# Shaping a minibinder against a UspA domain

The target was a UspA domain-containing protein from Nitrosotalea, a member of the universal stress protein family.

Target sequence: MTERQKIKKILVPLDGSRNSLRGLETGVHLAKEHEASLTVIHVIHTSHKKELKQKELEEEVPPESFLYAKKLAVKNGIPFFSRILTGDPGHSIVEYSDTHNIDLIVIGARGLSGFKKIFLGSVSSYVMHKSKMAVMLIK

The binder was a 63-residue, three-helix design that started as: MTIREEIEELDAKIYKRSEELNEKMVKQLGAGRAKEGLALTSEDPELRELVDRAYALKQRLKQ

Modelled complex:
């Protein structure tokens, strides 16, 4: 039976930003501490997918951050999974977390860039609003 | 106050509350202790209210 509220599956969406990479490092630490698995995902926007089909896809997958994530997970003895998704990023993250019973989403926020640009990004805003799972926002 | 200004205020409050919750979690991690009391955004009513209000305003702004 579940010990409820335990963290067993951690999801880290990666987009190559420093915020998402700090999210990865935090996710690894949490996964080690809770003996949880770590899943990293990258979402390719639907319209971007058609352009990629014409370009060489190998440069997109796996990105360097996926390789770094795998290295960290292996070093720390953490079960590691990675996936490339296509679709709307916010919706894809929430849908994936629901269908795979993710316990915690560790997601980067957008940085500061002036008075009118102190926003959470559209993806993180959507995920925080829609997700029924715990969301950890990383600056 | 404009909708944009209200969103900015809400996002600032979301960021601050989220940092407080993250801080509790990071202290547990940084000290090498894993215990209950994980500060979850889905379970914090203050953060939930702020997030829902900001999201609603952001949807209105897209209109």
């Amino acid at each position: 039976m579940t010990e409820r509220q335990k963290i067993k599956k951690i999801l880290v969406p990666l987009d190559g930003s420093r915020n998402s990479l700090r999210g990865l490092e935090t996710g690894v630490h949490l996964a080690k501490e809770h003996e949880a698995s770590l899943t990293v995902i990258h979402v390719i926007h639907t319209s971007h997918k058609k352009e990629l089909k014409q370009k060489e896809l190998e440069e997109e997958v796996p990105p360097e951050s996926f390789l770094y994530a795998k290295k960290l997970a292996v070093k720390n003895g953490i079960p590691f999974f990675s996936r490339i998704l296509t679709g709307d990023p916010g919706h894809s993250i929430v849908e994936y977390s629901d269908t795979h019973n993710i316990d915690l989403i560790v997601i980067g926020a957008r940085g500061l860039s002036g008075f009118k640009k102190i926003f959470l990004g559209s993806v993180s805003s959507y995920v925080m609003h829609k997700s029924k799972m715990a969301v950890m926002l990383i600056k | 106050m404009t909708i944009r200004e209200e969103i900015e205020e809400l996002d600032a409050k979301i960021y601050k509350r989220s940092e407080e919750l993250n801080e509790k979690m990071v202290k547990q991690l940084g000290a090498g202790r894993a215990k209950e009391g994980l500060a979850l955004t889905s379970e914090d009513p203050e953060l939930r209210e702020l997030v829902d209000r900001a999201y609603a305003l952001k949807q209105r702004l897209k209109q």

The target's site ran from a hydrophobic loop (Phe119, Leu120), past a helix bearing Met128 and His129, across a strand (Ala134 to Leu137), to Ile7 and His34. All structures and binding effects here were computed, and none were measured. Each variant was made from the best design so far, called the baseline.

## The two ends of the site

Asp11Glu + Arg33Thr + Leu38Ala came first. Binder Asp11 lay against target Phe119 and Leu120, hydrogen-bonding to the latter's backbone. Arg33 had no steady partner, and Leu38 touched target Ile7. Predicted affinity turned out about unchanged, so the baseline stayed. Glu11 kept the packing without the hydrogen bond, while Ala38 and binder Glu43 engaged target Arg4, perhaps in compensation.

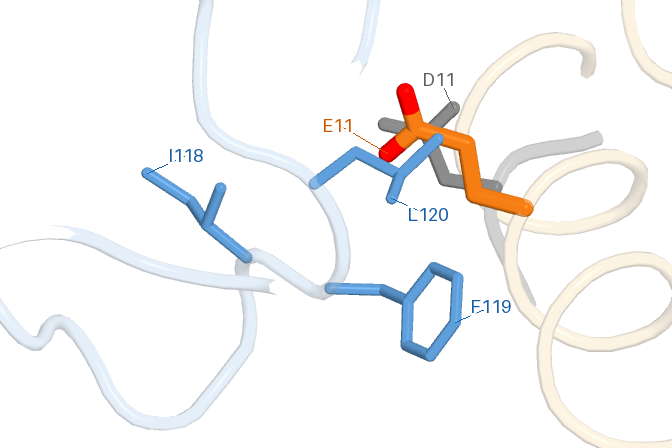
Asp11Glu beside target Phe119 and Leu120, with the old side chain gray, the new one orange and target residues blue. In every panel, a dashed line is a polar contact in that particular model; some don't hold up in repeat predictions, and the text doesn't count them.

Asp11Val + Tyr15Gln changed the same aspartate and a tyrosine resting on target Lys139. Predicted affinity went down. The binder could not be placed reliably, leaving no contacts to explain why.

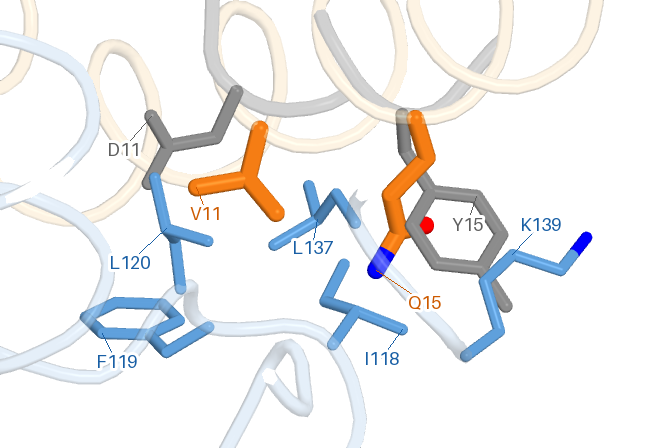
Asp11Val + Tyr15Gln near target Phe119, Leu120 and Lys139.

Leu29Trp + Ala34Lys replaced a leucine touching target Leu30 and Glu33 and an alanine grazing target Glu33 and His34. This variant was predicted to bind more avidly and became the baseline. Trp29 spanned target Ile7, Leu30 and His34, while Lys34 brushed the target's N-terminal segment. Broader packing may have outweighed the contacts that binder Ser18, Asn22 and Met25 lost along the strand.

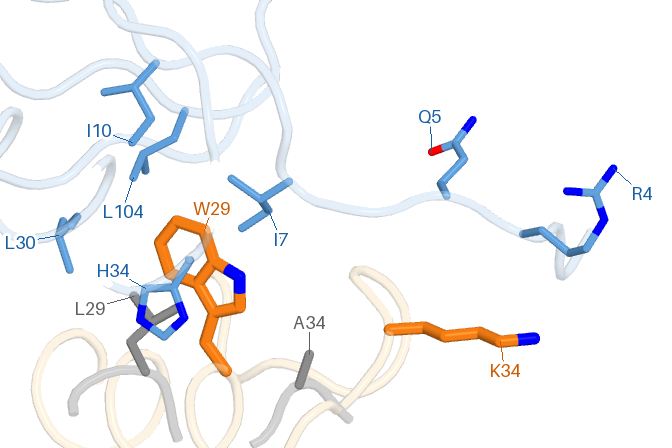
Leu29Trp + Ala34Lys near target Ile7, Leu30 and His34, with the old binder laid onto the new pose.

Asn22Thr + Trp29Phe + Lys58Met altered that tryptophan, an asparagine against target Met136 and a lysine hydrogen-bonded to target Ser125. Computed affinity turned out far lower. No dependable pose emerged, so the cause stayed unclear.

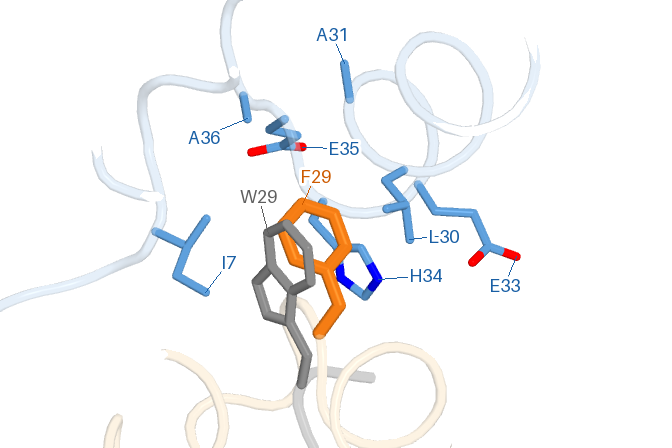
Trp29Phe near target Ile7, Leu30 and His34, with the variant laid onto the earlier pose.

Tyr15Ala + Trp29Phe again shrank the tryptophan, and removed a tyrosine that now touched target Ala109, Phe119, Leu120 and Lys139. Modelled affinity went down. Phe29 kept the tryptophan's partners, but Ala15 reached only target Phe119, and the binder shifted, costing Asp11 its packing against target Leu120. That shift may explain the decline.

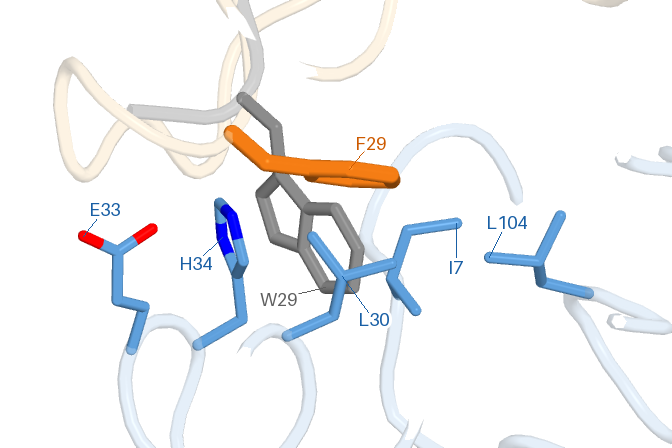
Trp29Phe among target Ile7, Leu30 and His34, with the old binder laid onto the new pose.

Tyr15Ala + Trp29Met + Gly30Ala changed the same two aromatics and a glycine skimming target His34. The variant was predicted to bind far more avidly and became the baseline. Ala15 had no steady contact, Met29 met target Ile7 and His34, and Ala30 stayed peripheral. Binder Ser18, Asn22 and Met25 regained their strand contacts, suggesting that helix 1 sat better. Because Tyr15Ala also appeared in the preceding variant, flexible Met29, helix-favoring Ala30 or both probably made the difference.

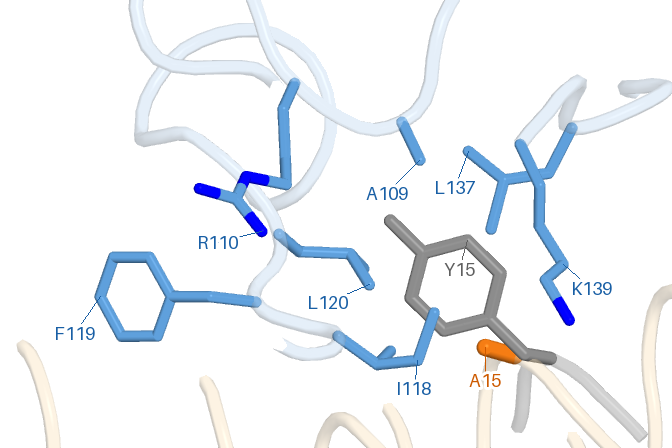
Tyr15Ala beside target Ala109, Phe119, Leu120 and Lys139.

## The N-terminal segment and the His129 helix

Asp11Glu + Lys34Ala lengthened the loop-binding aspartate and trimmed a lysine that now lay along target Gln5, Lys6 and Ile7 and hydrogen-bonded to target His34. Predicted affinity turned out far lower. Glu11 added loop contacts, but Ala34 hardly reached the target, and binder Ser18 and Asn22 lost strand packing. Gains at the loop may have come at the strand's expense.

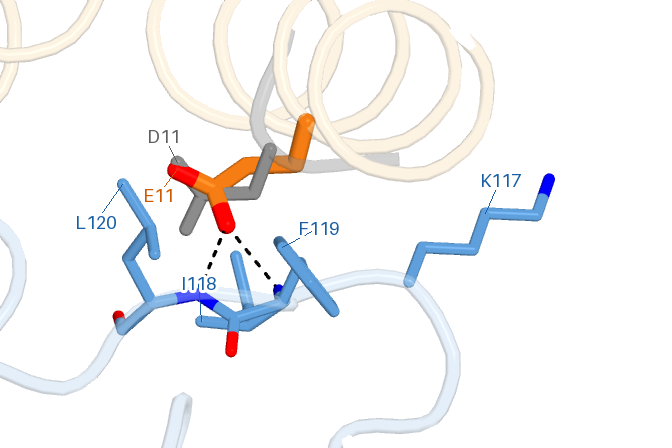
Asp11Glu beside target Ile118, Phe119 and Leu120.

Lys34Leu + Arg48Ser replaced that lysine and an arginine hydrogen-bonded to the backbone of target Met128 and His129. Expected affinity went down. Leu34 still lay along the N-terminal segment but lost target His34, and Ser48 had no steady partner. Serine was probably too short to replace arginine's bonds.

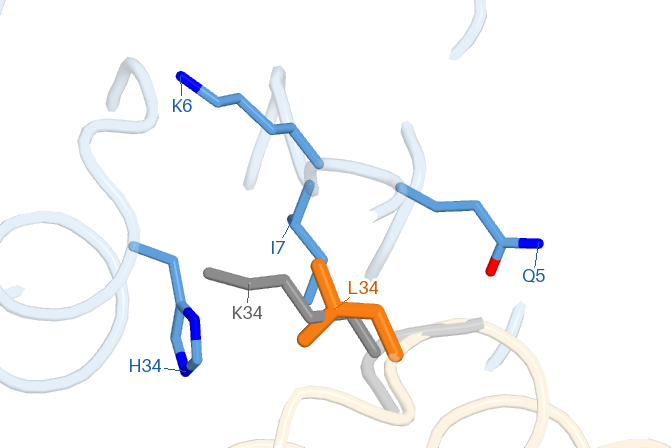
Lys34Leu beside target Gln5, Lys6, Ile7 and His34.

Arg33Gln + Arg48Tyr + Tyr55Trp changed Arg48 again, along with an arginine grazing target Gln5 and a tyrosine against target Tyr126 and His129. The variant was predicted to bind far less avidly. Trp55 added target Ser125, but Gln33 and Tyr48 made only glancing contacts. The binder shifted and lost packing against target Leu120 and Leu137, plausibly through missing hydrogen bonds or added bulk.

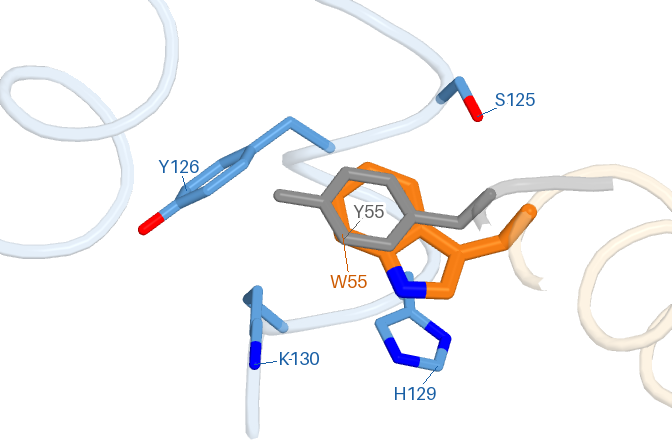
Tyr55Trp beside target Ser125, Tyr126 and His129.

Lys34Glu + Lys35His + Tyr55His revisited Lys34 and Tyr55 and replaced a lysine bonded to the backbone of target Arg4. Computed affinity turned out about the same, and the baseline stayed. Glu34 formed a salt bridge with target Lys6 and kept the bond to target His34. His35 bonded to the target's Lys6 backbone, and His55 retained target His129. The charge reversal was apparently tolerated because new polar partners were nearby.

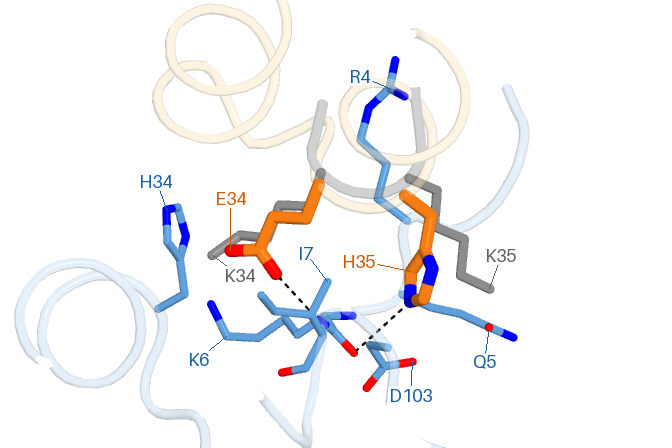
Lys34Glu + Lys35His near target Arg4, Lys6 and His34.

Glu8Arg + Leu38Gln replaced a glutamate against target Phe119 and a leucine nestled among target Ile7, Leu104 and Ala134. Predicted affinity went down sharply. Arg8 only skimmed the loop, and Gln38 kept just target Ala134. A polar amide probably suited this hydrophobic patch poorly, though either mutation could have been responsible.

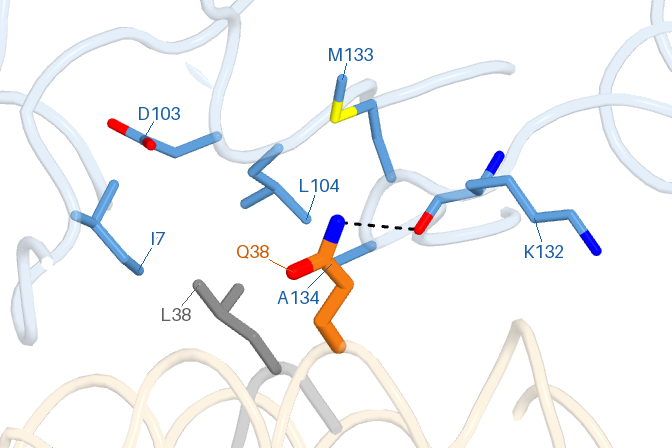
Leu38Gln among target Ile7, Leu104 and Ala134.

Lys34Ala + Glu49Ser removed the lysine along the N-terminal segment and a glutamate with no steady contact. The variant was expected to bind about as well as the baseline, which stayed. Ala34 touched target Lys6 and Ile7, while Ser49 remained uninvolved. The lysine thus looked dispensable, and the earlier loss with Asp11Glu + Lys34Ala probably depended on Glu11 in that setting.

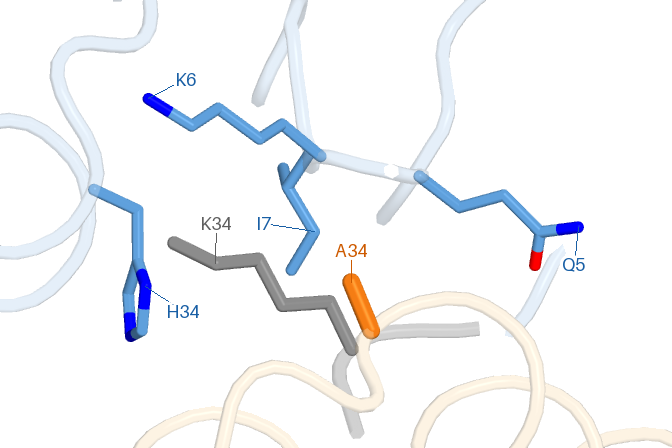
Lys34Ala beside target Lys6, Ile7 and His34.

## The rim and the central strand

Ile7Leu + Arg33Leu + Lys58Arg changed residues in light contact with the target: binder Ile7 with Phe119, Arg33 with Gln5, and Lys58 with Leu120 and Ser125. Modelled affinity turned out far lower. Neither leucine held a contact, although Arg58 hydrogen-bonded to target Leu120 and Ser125. The binder shifted and Asp11 lost packing against target Leu120, so the new bonds may have favored a poorer placement.

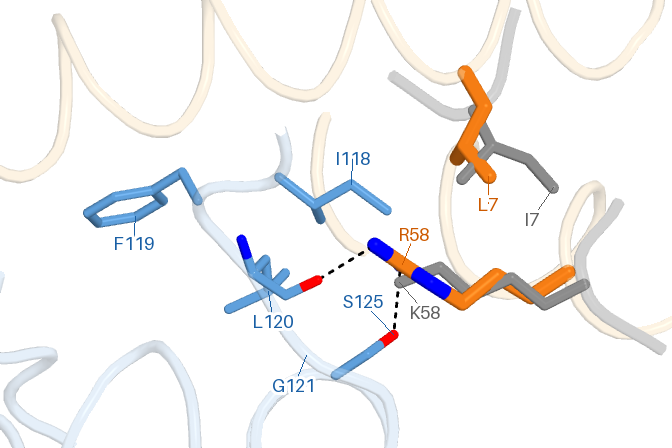
Lys58Arg + Ile7Leu near target Phe119, Leu120 and Ser125.

Gly32Ser + Glu36Arg altered two residues that merely brushed target Gln5. Predicted affinity went down steeply. Ser32 had no steady contact and Arg36 remained marginal, yet the binder moved and lost packing at both the hydrophobic loop and the strand. Glycine may have allowed a turn between helices that serine disfavored.

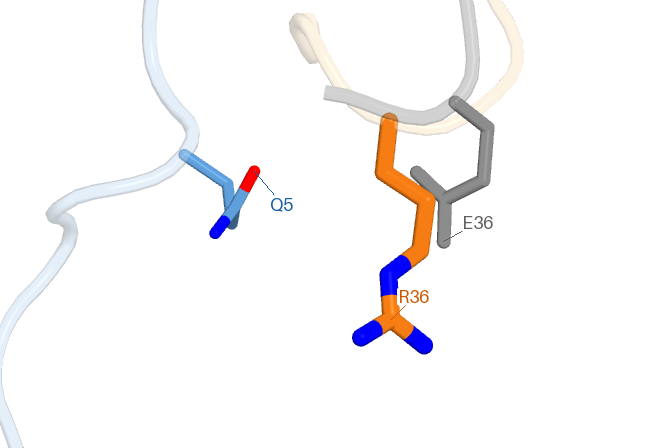
Glu36Arg beside target Gln5.

Ser18Pro + Arg48Leu replaced a serine against target Leu137 and the backbone-binding arginine. The variant was predicted to bind far less avidly and had no trustworthy pose. Proline tends to break helices and leucine's side chain cannot donate hydrogen bonds, so both were plausible causes.

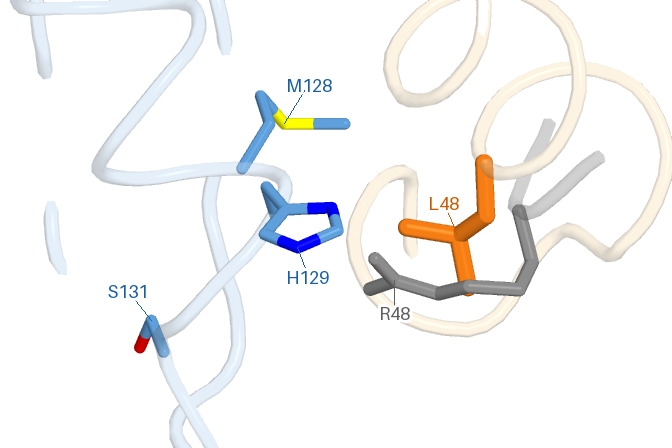
Arg48Leu beside target Met128 and His129.

Glu8Gly + Leu38Glu + Thr41Gln changed the glutamate on target Phe119, the leucine in the hydrophobic patch and a threonine grazing target Ala134 and Val135. Computed affinity turned out lower. Gln41 bonded to the target's Val135 backbone, but Gly8 lost target Phe119 and Glu38 kept only target Ala134. The new bond apparently could not repay the lost packing.

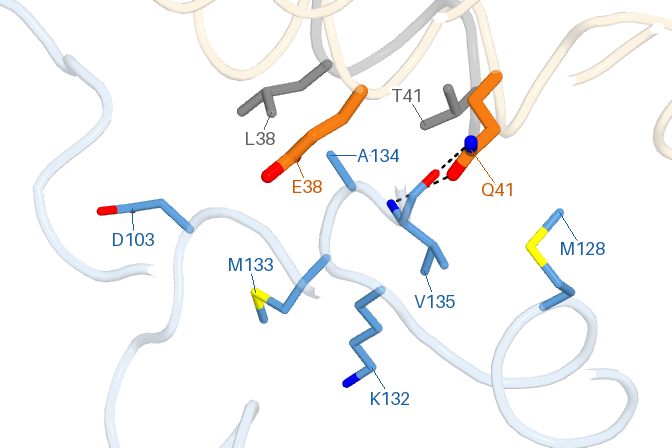
Leu38Glu + Thr41Gln near target Ala134 and Val135, with the old binder laid onto the new pose.

Glu19Lys + Met29Val + Glu36Asn altered a salt-bridge partner of target Lys139, the methionine against target Ile7 and His34, and a glutamate near target Gln5. Expected affinity went down markedly. Lys19 lost the bridge, Val29 touched target Leu30 instead, Asn36 stayed peripheral, and the pose shifted. Charge repulsion and valine's shorter reach may both have contributed.

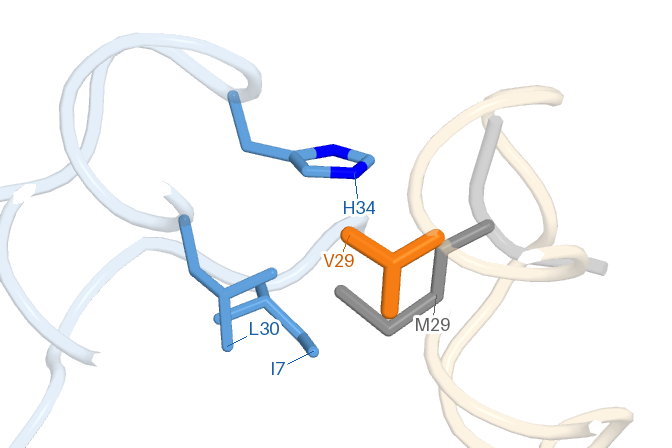
Met29Val among target Ile7, Leu30 and His34.

Asp11Lys + Arg33Gln + Lys35His changed the aspartate bonded to target Leu120, the arginine near target Gln5 and the lysine bonded to target Arg4. The variant was predicted to bind far less avidly, and its placement was uncertain. His35 had been tolerated before, so suspicion fell on the charge reversal at position 11, though Gln33 could not be cleared.

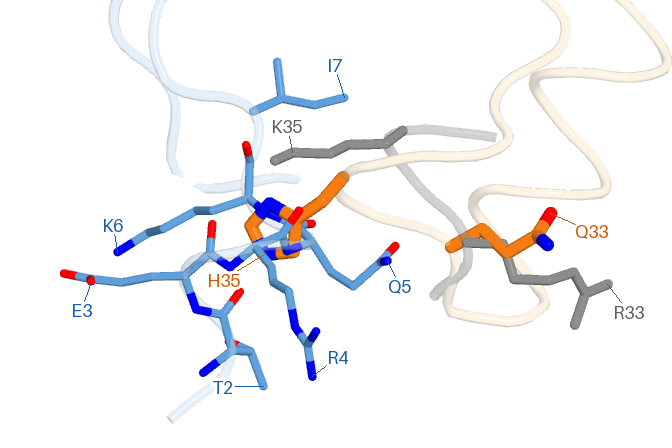
Lys35His + Arg33Gln near target Arg4 and Gln5, with the variant laid onto the earlier pose.

## What the target wants from a binder

The best design came from Leu29Trp + Ala34Lys followed by Tyr15Ala + Trp29Met + Gly30Ala. Carrying Ala15, Met29, Ala30 and Lys34, it had a confidently modelled interface and was predicted to bind far better than the start.

Final sequence: MTIREEIEELDAKIAKRSEELNEKMVKQMAAGRKKEGLALTSEDPELRELVDRAYALKQRLKQ

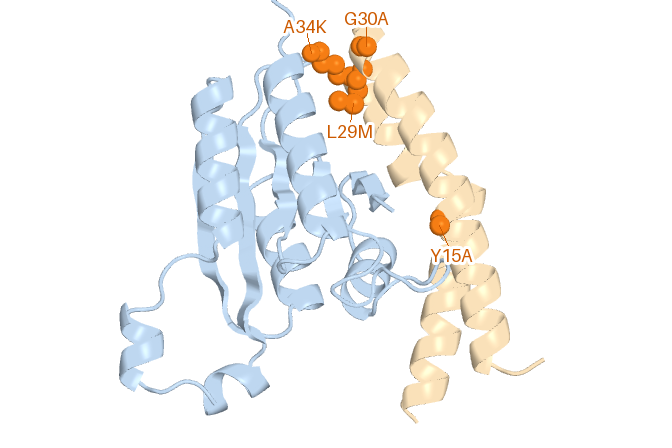
The final complex, with the target pale blue, the binder pale orange and side chains that differ from the start as orange spheres.

The predictions favored a first helix seated along the whole site. At the target's Phe119 and Leu120 loop, that meant packing from binder Glu8 and Ile14 and a short hydrogen-bonding Asp11. Along the strand, it meant small Ser18, Asn22 bonding to the backbone of target Leu137, hydrophobic Met25, and acidic Glu19 facing target Lys139. Flexible methionine at binder position 29 did best, together with alanines at 15 and 30.

On the other helices, the predictions favored hydrophobic Leu38 against target Ile7, Leu104 and Ala134, and a long hydrogen-bond donor, Arg48, at the backbone of target Met128 and His129, surrounded by binder Leu47, Val51, Asp52 and Tyr55. Binder position 34 was more forgiving, accepting lysine, glutamate or alanine in suitable combinations.

They disfavored variants with valine or lysine at binder position 11, polar residues at 38, a replaced Arg48 or proline in helix 1, although these mutations always came with others. Extra local contacts seldom helped predicted binding when the binder lost its seat on the loop or strand.